# Mutations in a minibinder against a DUF4840 domain-containing protein

The surface covered by the binder lay along an exposed strand, and its neighbouring loops, in a DUF4840 domain-containing protein from Prevotellaceae. All structures and effects described here are model-based predictions, untested by experiment.

Target sequence: MKTIKMLFSVLIASTVLCSCSNDEEYSPMVASSVLNSLYVSVSDKQGEPMNSAELLSDGGFSVIEKKSKKKAKVAVRDYEGTEMLAFDVGLPDMKSMVYNEDRTEAQGTVELVMNIKGMKMPMIVNFIFTSSKDAAMFGGNGIRIKSIEYSNKAIRPTEKMGINSIRIRYDGKNTAIEPW

Starting binder, 74 residues: GIYYEVNIELESPKPISDILLILHPAEELLGLSDEEMYKEIEKAVYRWAKNFTKDVEEEVEVSIISVTRKESDN

Folding the sequences together gives this model.
């Protein structure tokens, strides 16, 4: 049985930004990041991006988590000069994750369906969790997207600063995924 | 055990994801007041953010948006 209690919420206006030197103080806490942000550009065969705001407003882009049937909150974000469709991928059930023997690494999946102008794209998002000295040296402990599978193809999204990005090529009949 | 879900914004000229950190305090922290615990949380967040942004040349501002105390069976 899980017990969840709210401690407090801190508004942005009450948060104080300190200089970079304050980051070096020791705190006996283990930190793990959750890096599940996914940015999607839908483009034609030639790679020309479709208008993301129009896709979203027309109901031509949506994402549903397969098990929960929950619809993802999708926003339009400017990313490297392209307006992209951004949402957070739901995390795998922690009970379903497969750990290695010393529990320093685990993997799990989330199934979602991406809808592009009526074309349903069932996808498997593979997550990896790391908790080890080596992982801490290379960006810390946490869970992140490892790969996305669609139509018997698996890709590794482009990743920068916690943002995962992909391109979906859509020609009205066929779709394909690729890293952005 | 208790843990904290901390939502963080990292503001920079370059795009950076909104970040959720999961913080597990060491046993020695479990007797702290809320004010004292918040200070420990701040230190952990700034340390994490320094490492996460270590290769970013531009100035990065770190803001703690929310802190939520949780408990788990583990």
């Amino acid at each position: 049985m899980k017990t969840i209690k709210m401690l407090f919420s801190v508004l942005i206006a009450s948060t104080v930004l300190c200089s970079c030197s304050n980051d070096e103080e020791y705190s006996p806490m283990v930190a793990s990041s959750v890096l599940n942000s996914l940015y999607v550009s839908v483009s034609d065969k030639q790679g020309e991006p479709m208008n993301s705001a129009e896709l979203l407003s027309d109901g031509g882009f949506s994402v549903i988590e397969k098990k929960s049937k929950k619809k993802a909150k999708v926003a339009v974000r400017d990313y490297e000069g392209t307006e992209m469709l951004a949402f957070d991928v739901g995390l795998p059930d922690m009970k379903s994750m497969v750990y290695n023997e010393d529990r320093t690494e685990a993997q799990g999946t989330v199934e979602l369906v991406m809808n592009i102008k009526g074309m349903k794209m069932p996808m498997i998002v593979n997550f990896i969790f790391t908790s080890s000295k080596d992982a801490a040296m290379f960006g810390g402990n946490g869970i992140r997207i490892k790969s996305i599978e669609y139509s018997n193809k698996a890709i590794r999204p482009t990743e920068k600063m916690g943002i995962n990005s992909i391109r979906i090529r859509y020609d009205g009949k066929n779709t394909a995924i690729e890293p952005w | 055990g208790i843990y904290y879900e901390v939502n963080i914004e990292l503001e920079s000229p370059k795009p950076i994801s909104d970040i959720l950190l999961i913080l597990h305090p060491a046993e020695e922290l479990l007797g702290l007041s809320d004010e004292e615990m918040y200070k420990e949380i701040e230190k952990a967040v700034y340390r994490w953010a320094k490492n996460f942004t270590k290769d970013v040349e531009e100035e990065v501002e770190v803001s703690i948006i929310s802190v939520t105390r949780k408990e788990s069976d583990n």

At the outset, the binder's second strand paired through its backbone with target Val30, Ser32 and Val34. Its helix lay over target Met29 and the acidic stretch preceding it, while other binder residues gathered around target Met161. Each round was compared with the working design, the best obtained up to that point. All mutations were in the binder.

## Round 1: p.Leu21Gly

Predicted affinity for the target following p.Leu21Gly, with the starting design as reference, decreased. Leu21, in the pairing strand, had rested against target Ser33, whereas glycine only grazed Ser32. The binder shifted, gaining a salt bridge from its Asp18 to target Arg77 but losing the backbone pairing of its Ser17 with target Met161. Glycine probably cost both packing and strand rigidity.

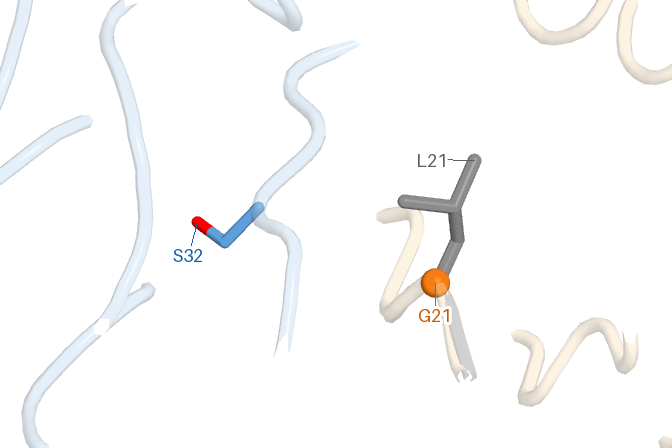
Mutation p.Leu21Gly near target Ser32, with the old side chain in gray, the new residue in orange and the target in blue. Each close-up shows one of several predicted models, with close polar atoms joined by dashes; a bond that most other predictions lack is treated as absent in the text.

## Round 2: p.Ala26Gly

When the binder carried p.Ala26Gly, its computed affinity held steady. This loop position kept its backbone hydrogen bond to target Pro28 but no longer packed against it. Elsewhere, binder Ile41 left target Met29, and binder Trp48 gained a hydrogen bond to the backbone of target Gly139. The alanine methyl group appeared dispensable.

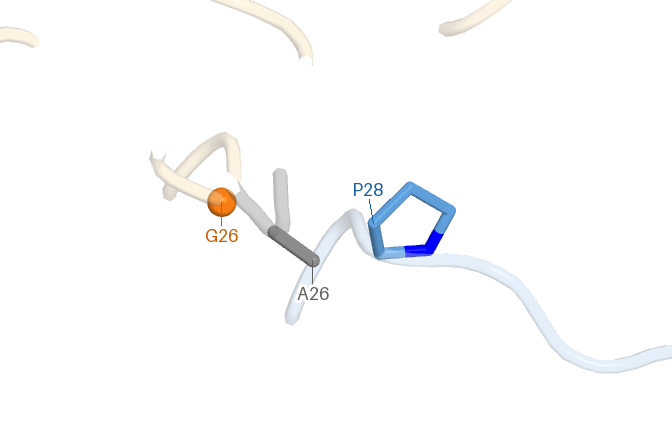
Mutation p.Ala26Gly beside target Pro28.

## Round 3: p.Ile41Leu

With p.Ile41Leu, binding was expected to stay level with the working design. Both side chains reached from the helix to target Met29, suggesting that the flexible methionine accommodated either branching pattern.

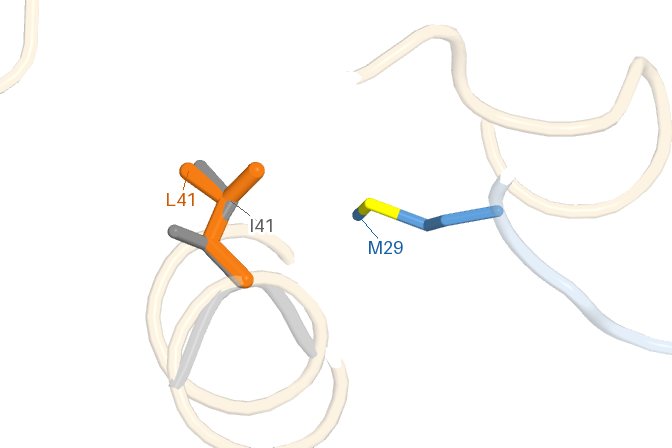
Mutation p.Ile41Leu beside target Met29.

## Round 4: p.Leu20Met

Under p.Leu20Met, modelled affinity hardly moved. Despite a shift of the binder, methionine preserved both the backbone pairing and the side-chain contact with target Val34. A greasy residue of similar size apparently served equally well.

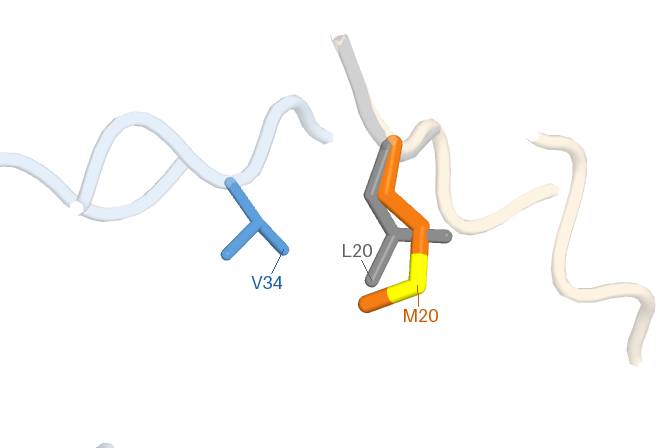
Mutation p.Leu20Met beside target Val34.

## Round 5: p.Tyr38Val

Predicted affinity following p.Tyr38Val was maintained. Tyr38, in the helix, had no persistent partner, while valine met target Phe8 as the binder resettled. This added hydrophobic contact brought no evident benefit.

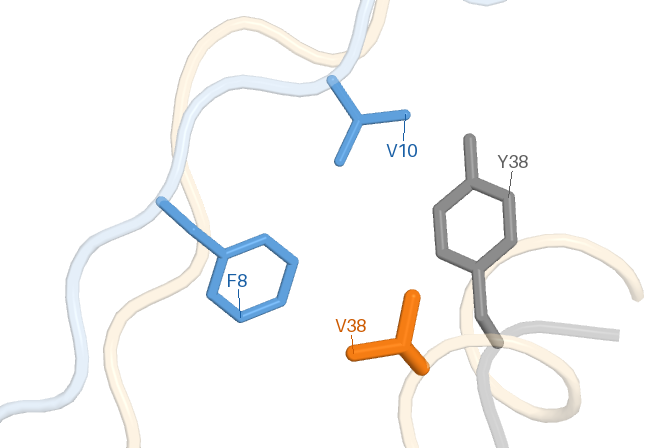
Mutation p.Tyr38Val with target Phe8 and Val10.

## Round 6: p.Glu40Met + p.Arg47Glu + p.Glu61Asp + p.Ile64Asp

When the binder carried p.Glu40Met + p.Arg47Glu + p.Glu61Asp + p.Ile64Asp, its computed affinity fell sharply. Helix residue Glu40 had hydrogen-bonded to target Ser27, but methionine merely brushed Pro28 and Met29. Arg47 had hovered near target Asp23 and Glu25, and glutamate, which these acids would tend to repel, made no lasting contact. In the third strand, position 61 remained unengaged and position 64 lost its faint contact with target Leu11. Lost hydrogen bonding and added negative charge were plausible causes, though no mutation was isolated.

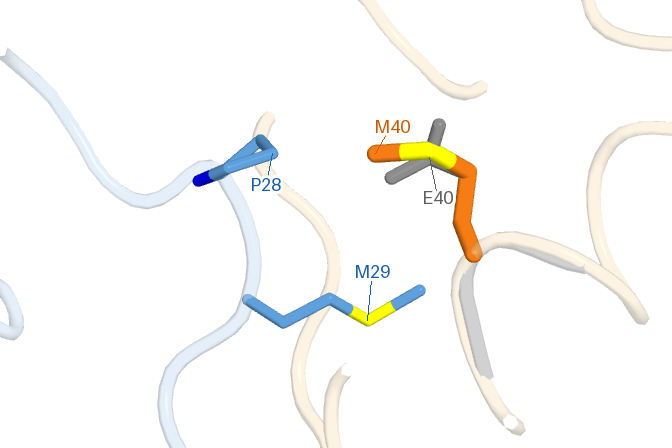
Mutation p.Glu40Met near target Pro28 and Met29.

## Round 7: p.Glu40Gln

With p.Glu40Gln, binding was expected to match the working design. Glutamine retained the hydrogen bonding to target Ser27, and binder Arg47 settled against target Tyr26. The negative charge at position 40 thus seemed unnecessary when a polar side chain remained.

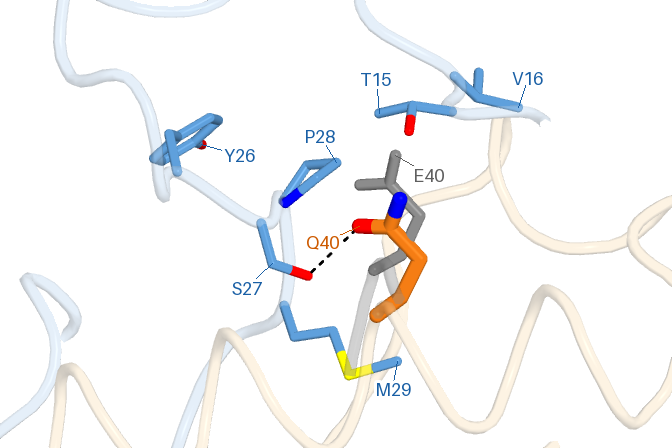
Mutation p.Glu40Gln with target Tyr26, Ser27, Pro28 and Met29 among the surrounding residues.

## Round 8: p.Ile22Asn

Under p.Ile22Asn, modelled affinity was essentially unchanged. This strand residue held target Ser32 through its backbone, which asparagine did equally, and binder Leu21 gained contact with target Ala31. Reliance on the main chain probably explained why a polar replacement was tolerated.

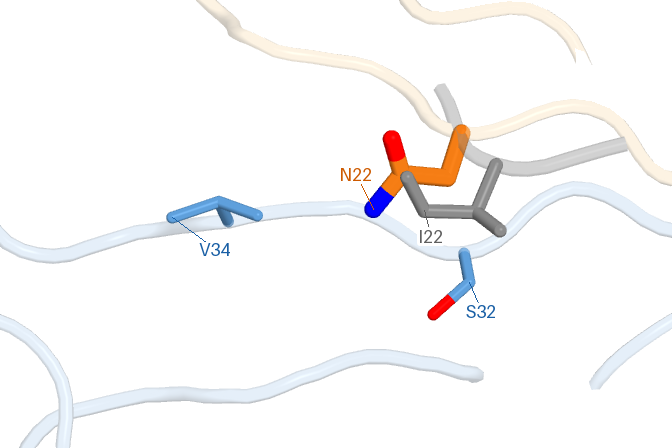
Mutation p.Ile22Asn with target Ser32 and Val34.

## Round 9: p.Leu20Met + p.Lys43Glu + p.Arg47Lys + p.Asp73Glu

Predicted affinity following p.Leu20Met + p.Lys43Glu + p.Arg47Lys + p.Asp73Glu was maintained. Met20 again preserved the contacts with target Val34. Reversing the charge at helix position 43 removed its contact with target Glu25, which Lys47 still grazed, and position 73 remained unengaged. Binder Ile41 also left target Met29. Unlike round 6, this combination kept Glu40 and a positive charge at 47, which may have helped it absorb the losses.

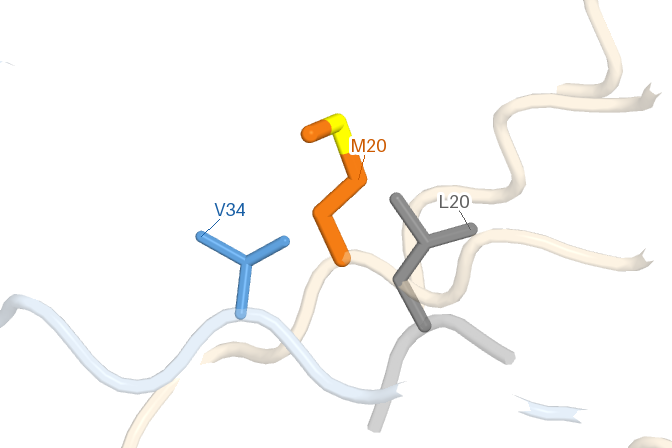
Mutation p.Leu20Met against target Val34 in the combined variant.

## Round 10: p.Glu5Asp + p.His24Thr + p.Val56Gln + p.Val60Ile

When the binder carried p.Glu5Asp + p.His24Thr + p.Val56Gln + p.Val60Ile, its computed affinity rose, and this variant became the working design. Thr24 kept the backbone pairing with target Val30, loop residue Gln56 stayed against target Met161, and positions 5 and 60 had no stable partner before or after.

The differences lay elsewhere. As the binder shifted, its Ile19 and Ile22 came to pack against target Leu35 and Val34, respectively. Binder Ser17 exchanged its backbone pairing with target Met161 for a side-chain hydrogen bond, and binder Pro15 left target Tyr79. Threonine favours strands and may have steadied the paired edge, but the gain could not be assigned to one mutation.

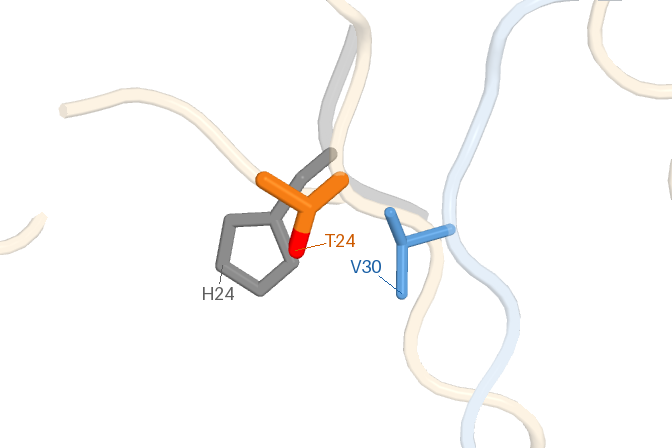
Mutation p.His24Thr beside target Val30.

## Round 11: p.Asn74Phe

With p.Asn74Phe, binding was expected to drop far below the new working design. The terminal asparagine had only skimmed target Lys95, and phenylalanine found no lasting partner. The binder moved, gaining salt bridges to target Glu80 and Arg77 but losing its Ser17 hydrogen bond to target Met161 and its Ile19 contact with target Leu35. The contacts at position 74 did not explain so large an effect.

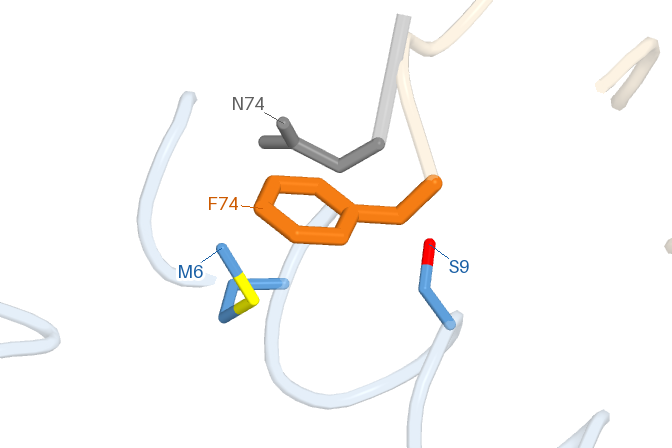
Mutation p.Asn74Phe with target Met6 and Ser9.

## Round 12: p.Leu23Phe + p.Thr53Val + p.Val67Phe + p.Glu71Leu

Under p.Leu23Phe + p.Thr53Val + p.Val67Phe + p.Glu71Leu, modelled affinity moved steeply downward, and the binder could not be placed reliably on the target. Previously, Leu23 had nestled against target Met29 and Ala31, Thr53 had met Met161, Val67 had brushed Phe8, and Glu71 had been unengaged. A bulky ring at 23 might have crowded the paired strands, but without a dependable complex this remained conjecture.

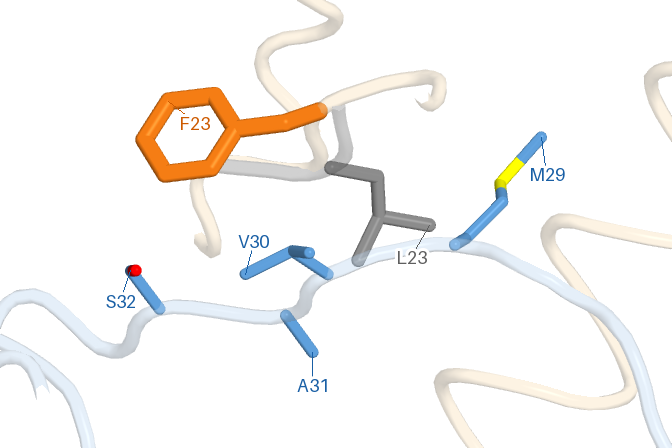
Mutation p.Leu23Phe, overlaid on the earlier complex, with target Met29, Val30, Ala31 and Ser32.

## Round 13: p.Ile41Met + p.Arg47His + p.Lys54Phe + p.Glu71Lys

Predicted affinity following p.Ile41Met + p.Arg47His + p.Lys54Phe + p.Glu71Lys decreased greatly, and the binder adopted a different placement. Met41 still met target Met29. Arg47, however, had hydrogen-bonded to the backbone of target Ser27, whereas the shorter, mostly neutral histidine only grazed Glu24. Loop position 54 lost its slight contact with target Phe138, and position 71 remained free. Losing a long cation beside an acidic loop may have contributed, as in round 6.

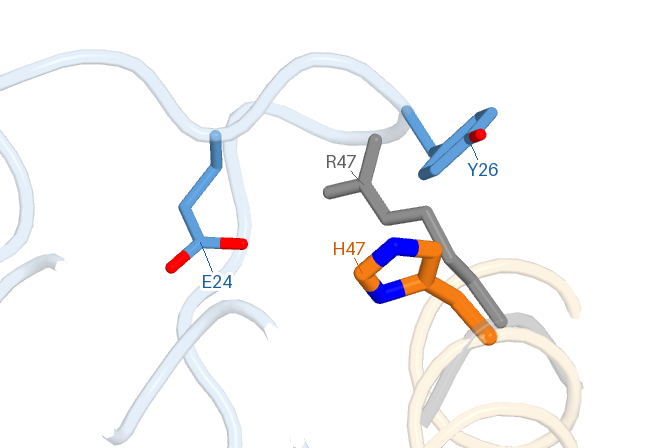
Mutation p.Arg47His near target Glu24 and Tyr26.

## Round 14: p.Pro15Ile

When the binder carried p.Pro15Ile, its computed affinity rose, and the mutation was carried forward. Pro15, at the start of the pairing strand, had no stable partner in the working design. Isoleucine packed among target Tyr79, Glu80, Lys160 and Met161. Binder Lys14 now paired with the backbone of target Glu80, and binder Ser12 met target Met161 as binder Ile16 and Thr53 withdrew from it. Replacing proline probably freed the backbone to pair while supplying a hydrophobic side chain that bridged two target segments.

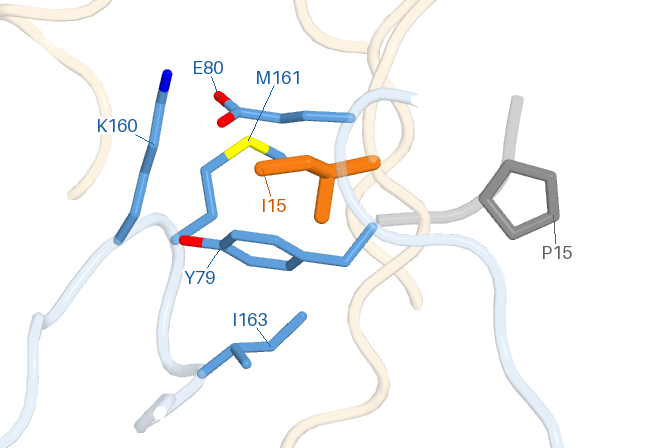
Mutation p.Pro15Ile with target Tyr79, Glu80, Lys160, Met161 and Ile163.

## Round 15: p.Leu23Met + p.Leu29Phe + p.Phe52Ile + p.Glu71Arg

With p.Leu23Met + p.Leu29Phe + p.Phe52Ile + p.Glu71Arg, binding was expected to decrease relative to the working design. Met23 kept target Met29 and Ala31, loop residue Phe29 added target Tyr26 to its Pro28 contact, and position 71 remained unengaged. Helix residue Phe52, however, had covered target Leu35, Met161 and Gly162, and the smaller isoleucine held none of them. Packing of binder Ile22, Arg47 and Trp48 also diminished. Loss of the ring at 52 was the likeliest cause, although it was not tested alone.

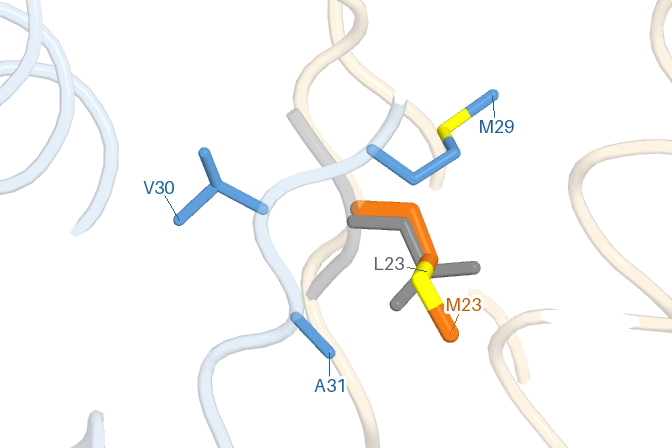
Mutation p.Leu23Met with target Met29, Val30 and Ala31.

## The resulting design and the target's preferences

The best design came from round 14 and combined p.Glu5Asp + p.Pro15Ile + p.His24Thr + p.Val56Gln + p.Val60Ile. It was predicted to bind far better than the starting design, through a confidently modelled interface.

Final binder: GIYYDVNIELESPKIISDILLILTPAEELLGLSDEEMYKEIEKAVYRWAKNFTKDQEEEIEVSIISVTRKESDN

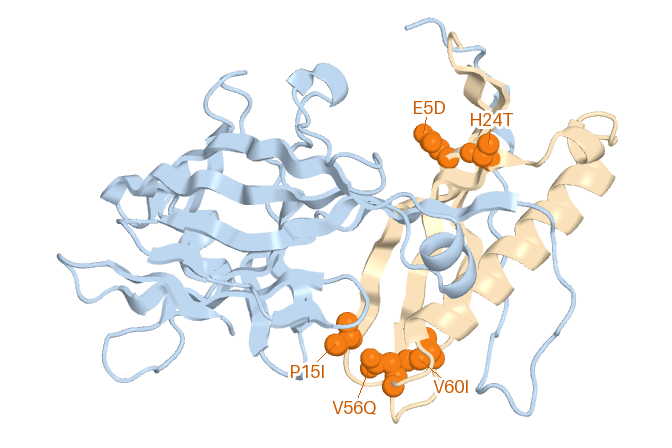
The final complex, with the target in pale blue, the binder in pale orange and side chains that differ from the start as orange spheres.

The predictions favoured a binder strand paired with target Val34, Ser32 and Val30 through positions 20, 22 and 24. These positions tolerated some side-chain variation, whereas position 21 did better with leucine than with glycine. The clearest single gain came from a branched hydrophobic residue at 15, between target Tyr79 and Met161.

Around this strand, the models favoured aliphatic residues at binder positions 23 and 41 against target Met29. Less certainly, because the evidence came from combined mutations, they favoured an aromatic ring at 52 over target Leu35 and Met161, and a long, positive side chain at 47 near the target's acidic loop. A polar residue at 40 suited target Ser27 in the starting arrangement, although that bond was absent from the final interface.

They argued against glycine at 21, proline at 15 and phenylalanine at the C terminus, and more tentatively against a bulky ring at 23 or an acid at 47. Every variant replacing Glu71 also fared worse, though always alongside other mutations, so retaining it was the cautious choice.